A nanobody against Pyrococcus furiosus Cas3-HD

A glutamine stands out at this site on Cas3-HD, a CRISPR-associated endonuclease from Pyrococcus furiosus. It sits in a helix and hydrogen bonds with the backbone of the starting nanobody's CDR2. Every structure and binding outcome here comes from computational prediction, not measurement.

Target sequence: MSCKAFQGQTLREHIEAMLAAWEIVKNKYIPSIIRVMKTVGVKFTEEDADKFMKTLIILHDVGKCSEVYQKHLSNNEPLRGFRHELVSAYYAYNILKDMFKDETIAFIGALVVMMHHEPILMGQIRSLDKEELTPEVVLDKLRTFNGVMEGTESFIKSMIKEKLGVIPKVPSPTQEDVLREVIRLSVLARHRPDSGKLRMVVGALLIPLVLCDYKGAKEREGESPKFAEVLRVEMMK

Starting nanobody: QLQLVESGGGLVQAGGSMRLSCAASRNFYFIYMGWHRQAPGKQRELVAKIAISNAKYADSVKGRFTISRDNTKNTVYLQMNSLKVEDTAVYYCAAEGAYNLQIYWGQGTQVTVSS

Structure prediction before any mutation:
Amino acid sequence: MSCKAFQGQTLREHIEAMLAAWEIVKNKYIPSIIRVMKTVGVKFTEEDADKFMKTLIILHDVGKCSEVYQKHLSNNEPLRGFRHELVSAYYAYNILKDMFKDETIAFIGALVVMMHHEPILMGQIRSLDKEELTPEVVLDKLRTFNGVMEGTESFIKSMIKEKLGVIPKVPSPTQEDVLREVIRLSVLARHRPDSGKLRMVVGALLIPLVLCDYKGAKEREGESPKFAEVLRVEMMK
Amino acid sequence: QLQLVESGGGLVQAGGSMRLSCAASRNFYFIYMGWHRQAPGKQRELVAKIAISNAKYADSVKGRFTISRDNTKNTVYLQMNSLKVEDTAVYYCAAEGAYNLQIYWGQGTQVTVSS
Repeated sequence: MSCKAFQGQTLREHIEAMLAAWEIVKNKYIPSIIRVMKTVGVKFTEEDADKFMKTLIILHDVGKCSEVYQKHLSNNEPLRGFRHELVSAYYAYNILKDMFKDETIAFIGALVVMMHHEPILMGQIRSLDKEELTPEVVLDKLRTFNGVMEGTESFIKSMIKEKLGVIPKVPSPTQEDVLREVIRLSVLARHRPDSGKLRMVVGALLIPLVLCDYKGAKEREGESPKFAEVLRVEMMK
Repeated sequence: QLQLVESGGGLVQAGGSMRLSCAASRNFYFIYMGWHRQAPGKQRELVAKIAISNAKYADSVKGRFTISRDNTKNTVYLQMNSLKVEDTAVYYCAAEGAYNLQIYWGQGTQVTVSS
């Protein structure tokens, strides 16, 4: 069976809840996704935007299949700074590049996954206090990563085939592979001439992802009512 | 100016053991550190490399060589056991800088295995 997303919930269950939420909100967000991607030279159809967001939903938490994270959930072992979204970003980059054959799509999707735990306000993230992902920080946050659970590749392939009708090439990363790719992505994001536009695009794409994640969490109980009210207001606009 | 400083090497009998060390000349961050070797008339080949904790070995040395890394000292070690004549080569330390993603090389140290 698949790895757990939370105590008491499998990753499959988490993904299914988010995909259901996406079906509810997607007609509101697909036009804005097409618009923001156009600003970076990518022309999405509505089908492309839907496929892109579903892929991000499937992949955003797959880093929780890291053995270190599963031990945390099973044994209450501390994570000691491990950031699962960095592992998820590695999968997102490589899988999106395979599915769309486009470097810009892969890069932006990976950044959205990498940043999905960042606070969001008005579709932008640069005005929020956050830890900079320098090479030193990436090395620290992945120092305990020693691979993913057996069957993670098969799970990702089956989910994407089931939900999107394609069979992507799924990597089998070493610690070195994840480190190099995440460092490369972080450096590229920081040093682009258009980094302000990039952050705005990533922020706009984060809104529907975070809303889908929050709707699933609301069903699990224990989420903050204040955060729920903020997201509900955003959905009504 | 970053340098990788190798130590160890020399002459050893077949079946013997040897330990190579390589240290960065100053504090630096590396994605991996490792060892390559080049025998006379052959191309340089990977022997072993290690990121923070994950190691990878050439098939020809698996089970005989062990790579380890002391992250507090930016030092990598290669323990070579059950040495064979075909292990004779110049061994080069290599490391990939985390900030620039460029590979740094040491000057090399000769390992000669006699029968």

Numbering runs sequentially along each chain and follows no antibody scheme. The glutamine is target Q175. Each variant is made from the parent sequence, meaning the best design so far, and compared with it.

The first variant combines I52->V and A55->P in CDR2. Binder I52 lies against target L139, R143, Q175 and L179, with its backbone bonded to Q175, while A55 makes no lasting contact. The variant's affinity is estimated to be lower than the parent's, so the parent stays. No reliable pose emerges, leaving the cause open.

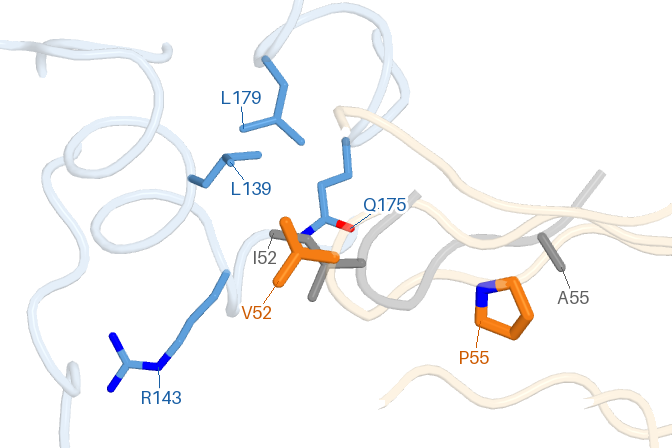
The I52->V and A55->P variant near target L139, R143, Q175 and L179, with old side chains gray, new ones orange and target residues blue. The close-ups each come from a single predicted structure, whose polar contacts are dashed; the discussion ignores those that don't recur across predictions.

In CDR3, A98->V is paired with Y99->E. Binder A98 only grazes target P135, L139 and I183, and Y99 rests on P135. Introduced into the parent sequence, the pair produces a large predicted loss in binding. The nanobody cannot be placed with confidence. Valine may crowd the surface, or glutamate may be repelled by target E136.

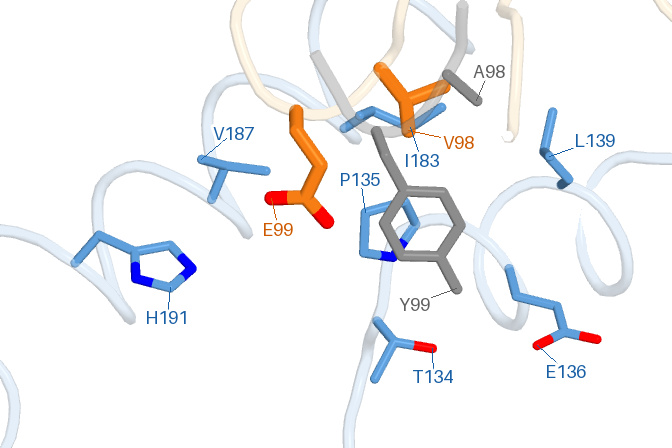
A98->V and Y99->E with target P135, E136, L139 and I183.

Next come Y29->L in CDR1 and E96->T in CDR3. Binder Y29 lies on target E136 and L139 and hydrogen bonds to E136. Binder E96 forms a salt bridge with target R180, though it is also near the like-charged E176. In models of the complex, this variant binds far less favorably than the parent. Its pose is uncertain, and losing either polar interaction could be responsible.

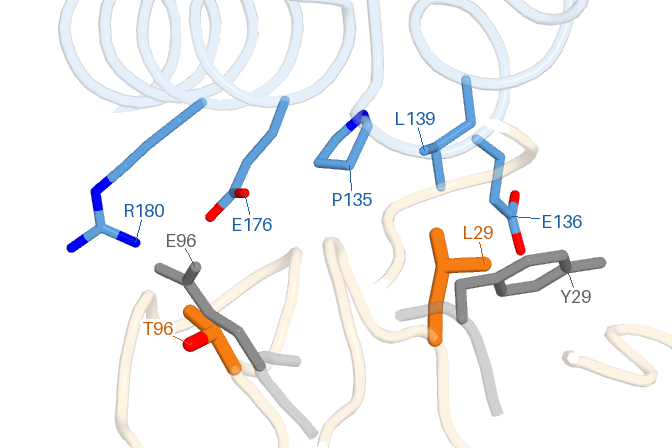
Y29->L and E96->T with target E136, L139, E176 and R180.

I52->Q and A98->F replace the isoleucine lying against target L139 and L179 and the alanine skimming P135, L139 and I183. Introducing them is predicted to decrease affinity sharply. No dependable pose results. A polar amide may suit the leucines poorly, or a phenyl ring may not fit where a methyl did.

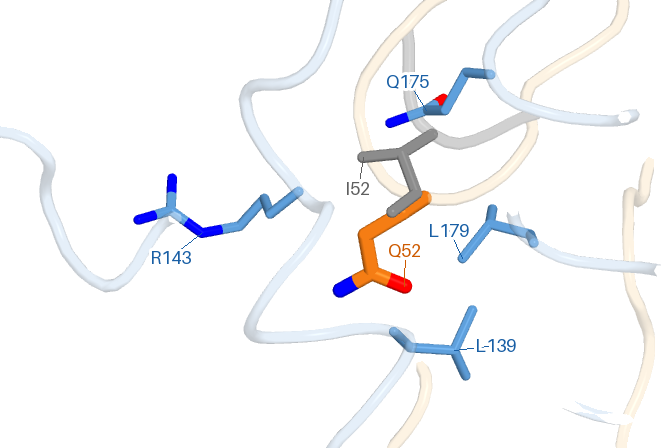
I52->Q with target L139, R143, Q175 and L179.

Another variant joins A51->H to A98->V. Binder A51 sits against target Q175 and E176, while A98 brushes the hydrophobic patch around L139. The modeling suggests that the pair loosens binding greatly. It yields no trustworthy pose, but both swaps enlarge a small side chain at the interface, so crowding is plausible.

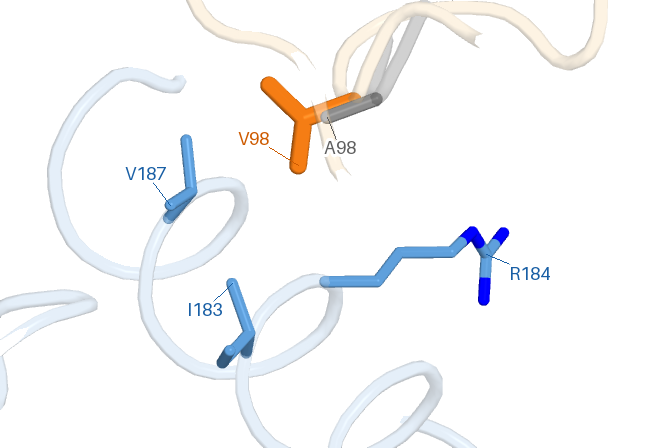
A98->V with target I183, R184 and V187, the old binder superimposed on the new pose.

L101->F changes a CDR3 leucine that leans on target R184. This variant's affinity is estimated to be much higher than the parent's, and it becomes the parent sequence. F101 keeps the R184 contact and also reaches target R180 and I183. The broad ring probably covers more of the helix face, where isoleucine and the arginine stems offer a nonpolar surface.

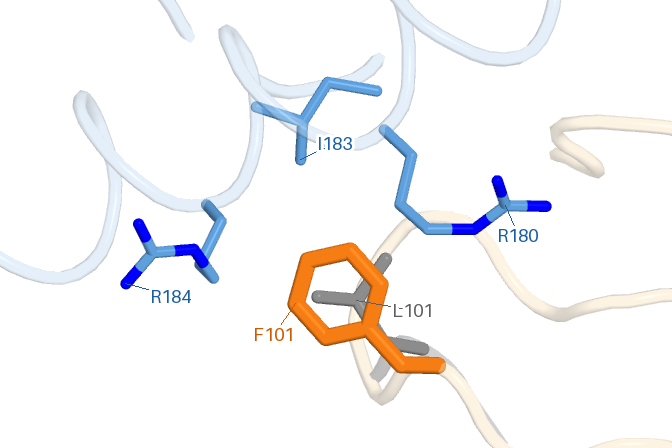
L101->F with target R180, I183 and R184.

Back in CDR2, A51->S and I52->V alter the alanine against target Q175 and E176 and the isoleucine spanning L139, R143, Q175 and L179. Together they produce a slight predicted gain in binding, and both are carried forward. S51 keeps the alanine's contacts and adds a hydrogen bond to Q175. V52 retains L139, R143 and the backbone bond but gives up packing against Q175 and L179. The new hydrogen bond may outweigh that loss, though neither swap is tested alone.

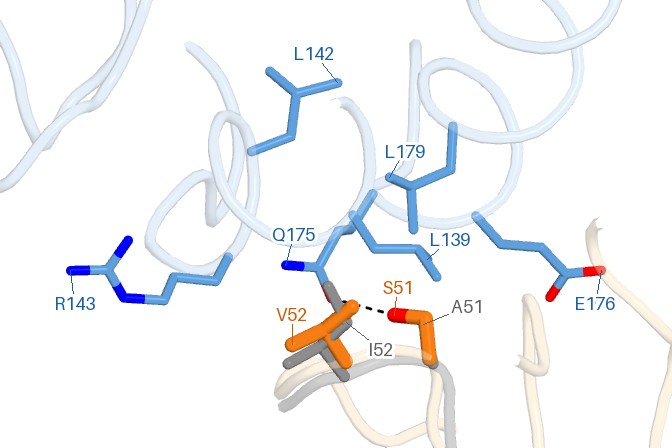
A51->S and I52->V with target L139, R143, Q175, E176 and L179.

Q102->R and I103->T change CDR3 residues that have no persistent contact with the target. In the computed complex, the variant binds less favorably than the parent and is set aside. Neither new residue engages the target, and although binder E96 gains packing against target R180, the contacts do not explain the loss.

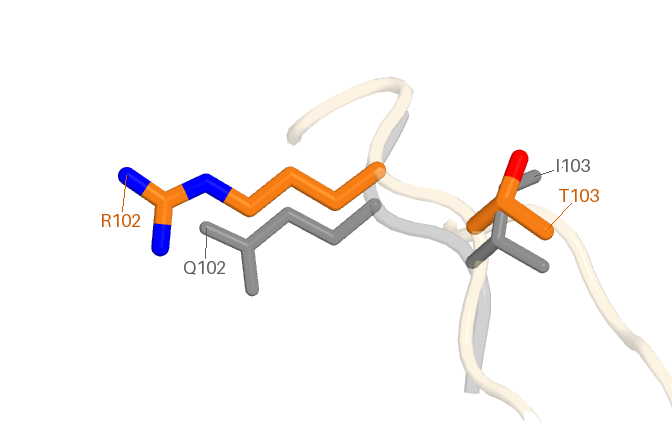
Q102->R and I103->T, with no target residue close enough to draw.

Y29->N and F101->V replace the tyrosine on target E136 and L139 and the phenylalanine across R180, I183 and R184. Introducing them is expected to decrease affinity greatly. The prediction settles on no convincing pose. Both swaps trade a ring for a short side chain, which probably sacrifices packing.

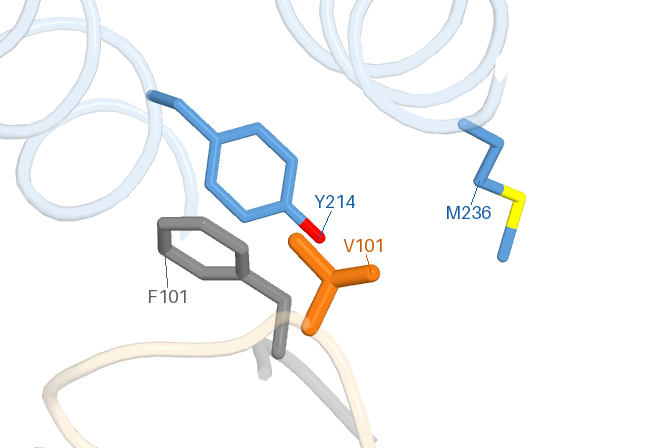
F101->V with target Y214 and M236, the old binder superimposed on the new pose.

E96->W and Y99->M replace the binder's salt bridge partner for target R180 and its ring on target P135. The modeling suggests much looser binding than the parent's, with no well-defined pose. The lost charge pair, the bulk of tryptophan or the missing tyrosine could each contribute.

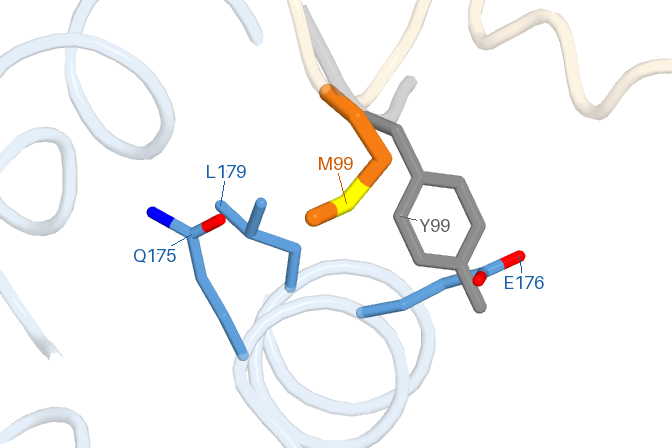
Y99->M with target Q175, E176 and L179, the old binder superimposed on the new pose.

Q102->R now appears alone, at a position with no stable target partner. Its affinity is estimated to be close to that of the parent, which is retained. R102 likewise stays off the target. The earlier loss therefore seems to come from I103->T or from the combination, perhaps through the shape of the loop.

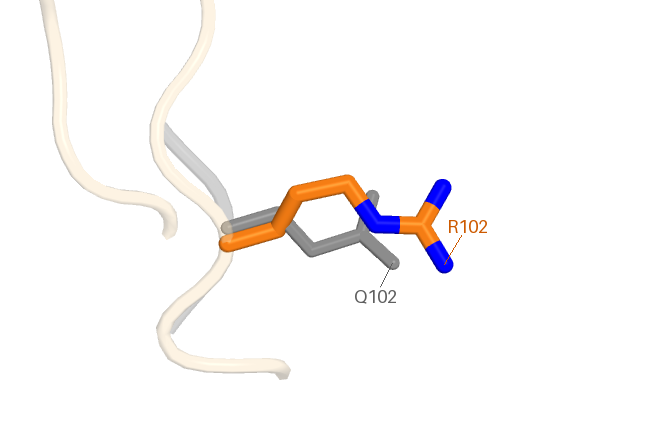
Q102->R, with no target residue near enough to show.

Y29->R and Y99->R exchange the tyrosine bonded to target E136 and the one resting on target P135. Introduced into the parent sequence, they produce no net change in predicted binding and are not kept. R29 still lies against E136 and L139 but loses the hydrogen bond, while R99 holds P135 and adds a salt bridge to E136. The gain at one position may offset the loss at the other.

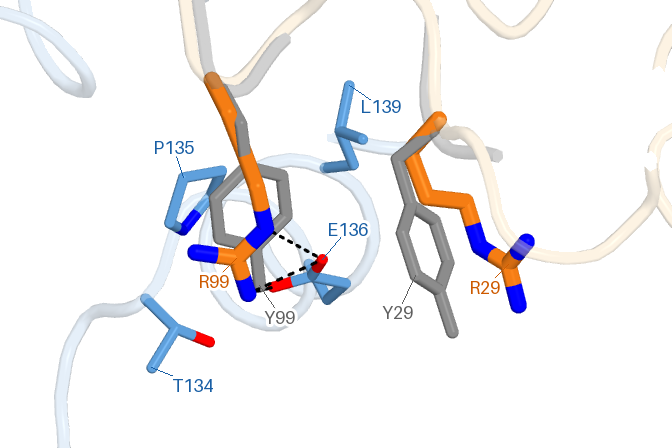
Y29->R and Y99->R with target T134, P135, E136 and L139.

Y99->L changes only the tyrosine on target P135. As modeled, this variant binds far less favorably than the parent, and it has no reliable pose. Hydrophobicity alone seems insufficient here. Tyrosine and arginine both offer reach, a flat group and a hydrogen bond donor, which may suit a proline next to an acid better than leucine, methionine or glutamate does.

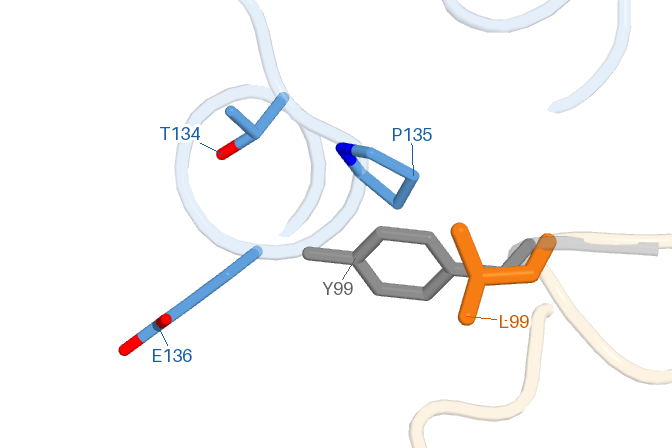
Y99->L with target T134, P135 and E136.

A55->P in CDR2 and N100->D in CDR3 both replace residues without a regular target contact. Introducing them is predicted to increase affinity slightly, and the variant becomes the parent sequence. Neither new residue touches the target consistently, so contacts do not account for the gain. A55->P and I52->V, unfavorable together in the starting design, are now both present, which suggests that their effect depends on the surrounding sequence.

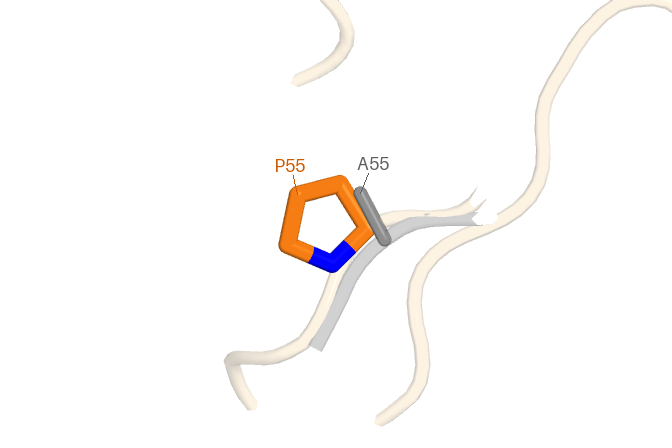
A55->P, with no target residue close enough to draw.

A98->V, on its own, enlarges the alanine that just reaches target P135, L139 and I183. The modeled complex suggests that it loosens binding greatly, so the parent stays. V98 packs against those same residues, and new hydrogen bonds link binder N54 to target Q175 and binder Y99 to target E136, but binder Y29 loses its bond to E136. The extra bulk may shift the loops out of their preferred seating despite the added contacts, consistent with the poor predictions for every variant that enlarges A98.

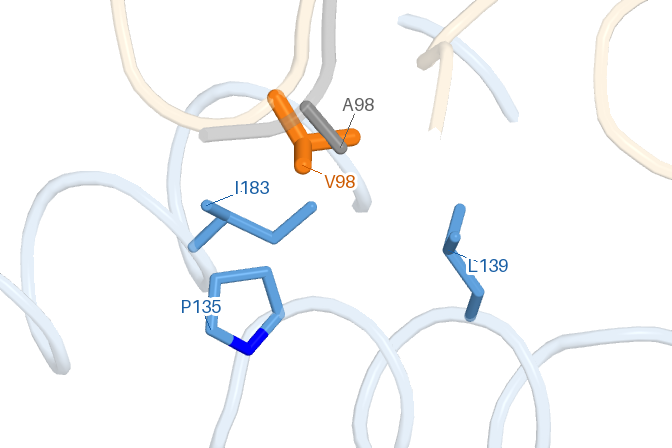
A98->V with target P135, L139 and I183.

The best design overall carries A51->S, I52->V, A55->P, N100->D and L101->F. It is predicted to bind far better than the starting nanobody, with moderate confidence in the modeled interface.

Final sequence: QLQLVESGGGLVQAGGSMRLSCAASRNFYFIYMGWHRQAPGKQRELVAKISVSNPKYADSVKGRFTISRDNTKNTVYLQMNSLKVEDTAVYYCAAEGAYDFQIYWGQGTQVTVSS

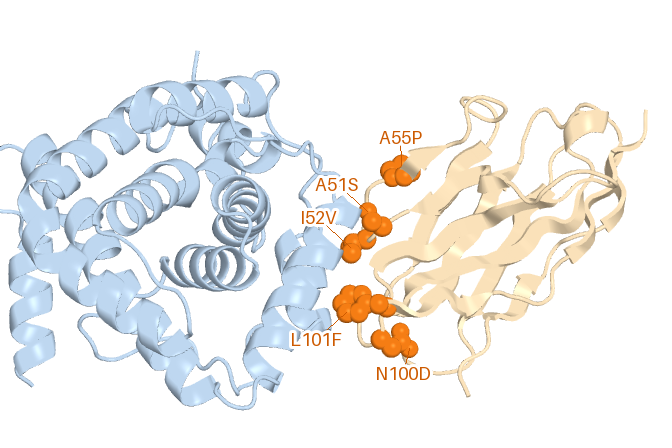
The whole final complex, with the target pale blue, the binder pale orange and side chains that differ from the start as orange spheres.

For this target, the predictions most clearly favor an aromatic ring at binder position 101, lying across target R180, I183 and R184. They also favor alanine at 98 and tyrosines at 29 and 99 against target P135, E136 and L139, although arginines are tolerated in place of both tyrosines together. In CDR2 they favor a small residue at 51, where serine can hydrogen bond to target Q175, and a branched hydrophobic one at 52, with the backbone from 52 to 54 holding that glutamine.

The best model also keeps binder I31 and Y32 against target E176, along with salt bridges from binder K49 to E176 and from binder E96 to target R180, though none of these is tested in isolation. The predictions argue against added bulk at 98 and leucine at 99. With less certainty, because the swaps come in pairs, they also disfavor short side chains at 29 or 101, histidine at 51, glutamine at 52, threonine at 103 and removal of the acid at 96.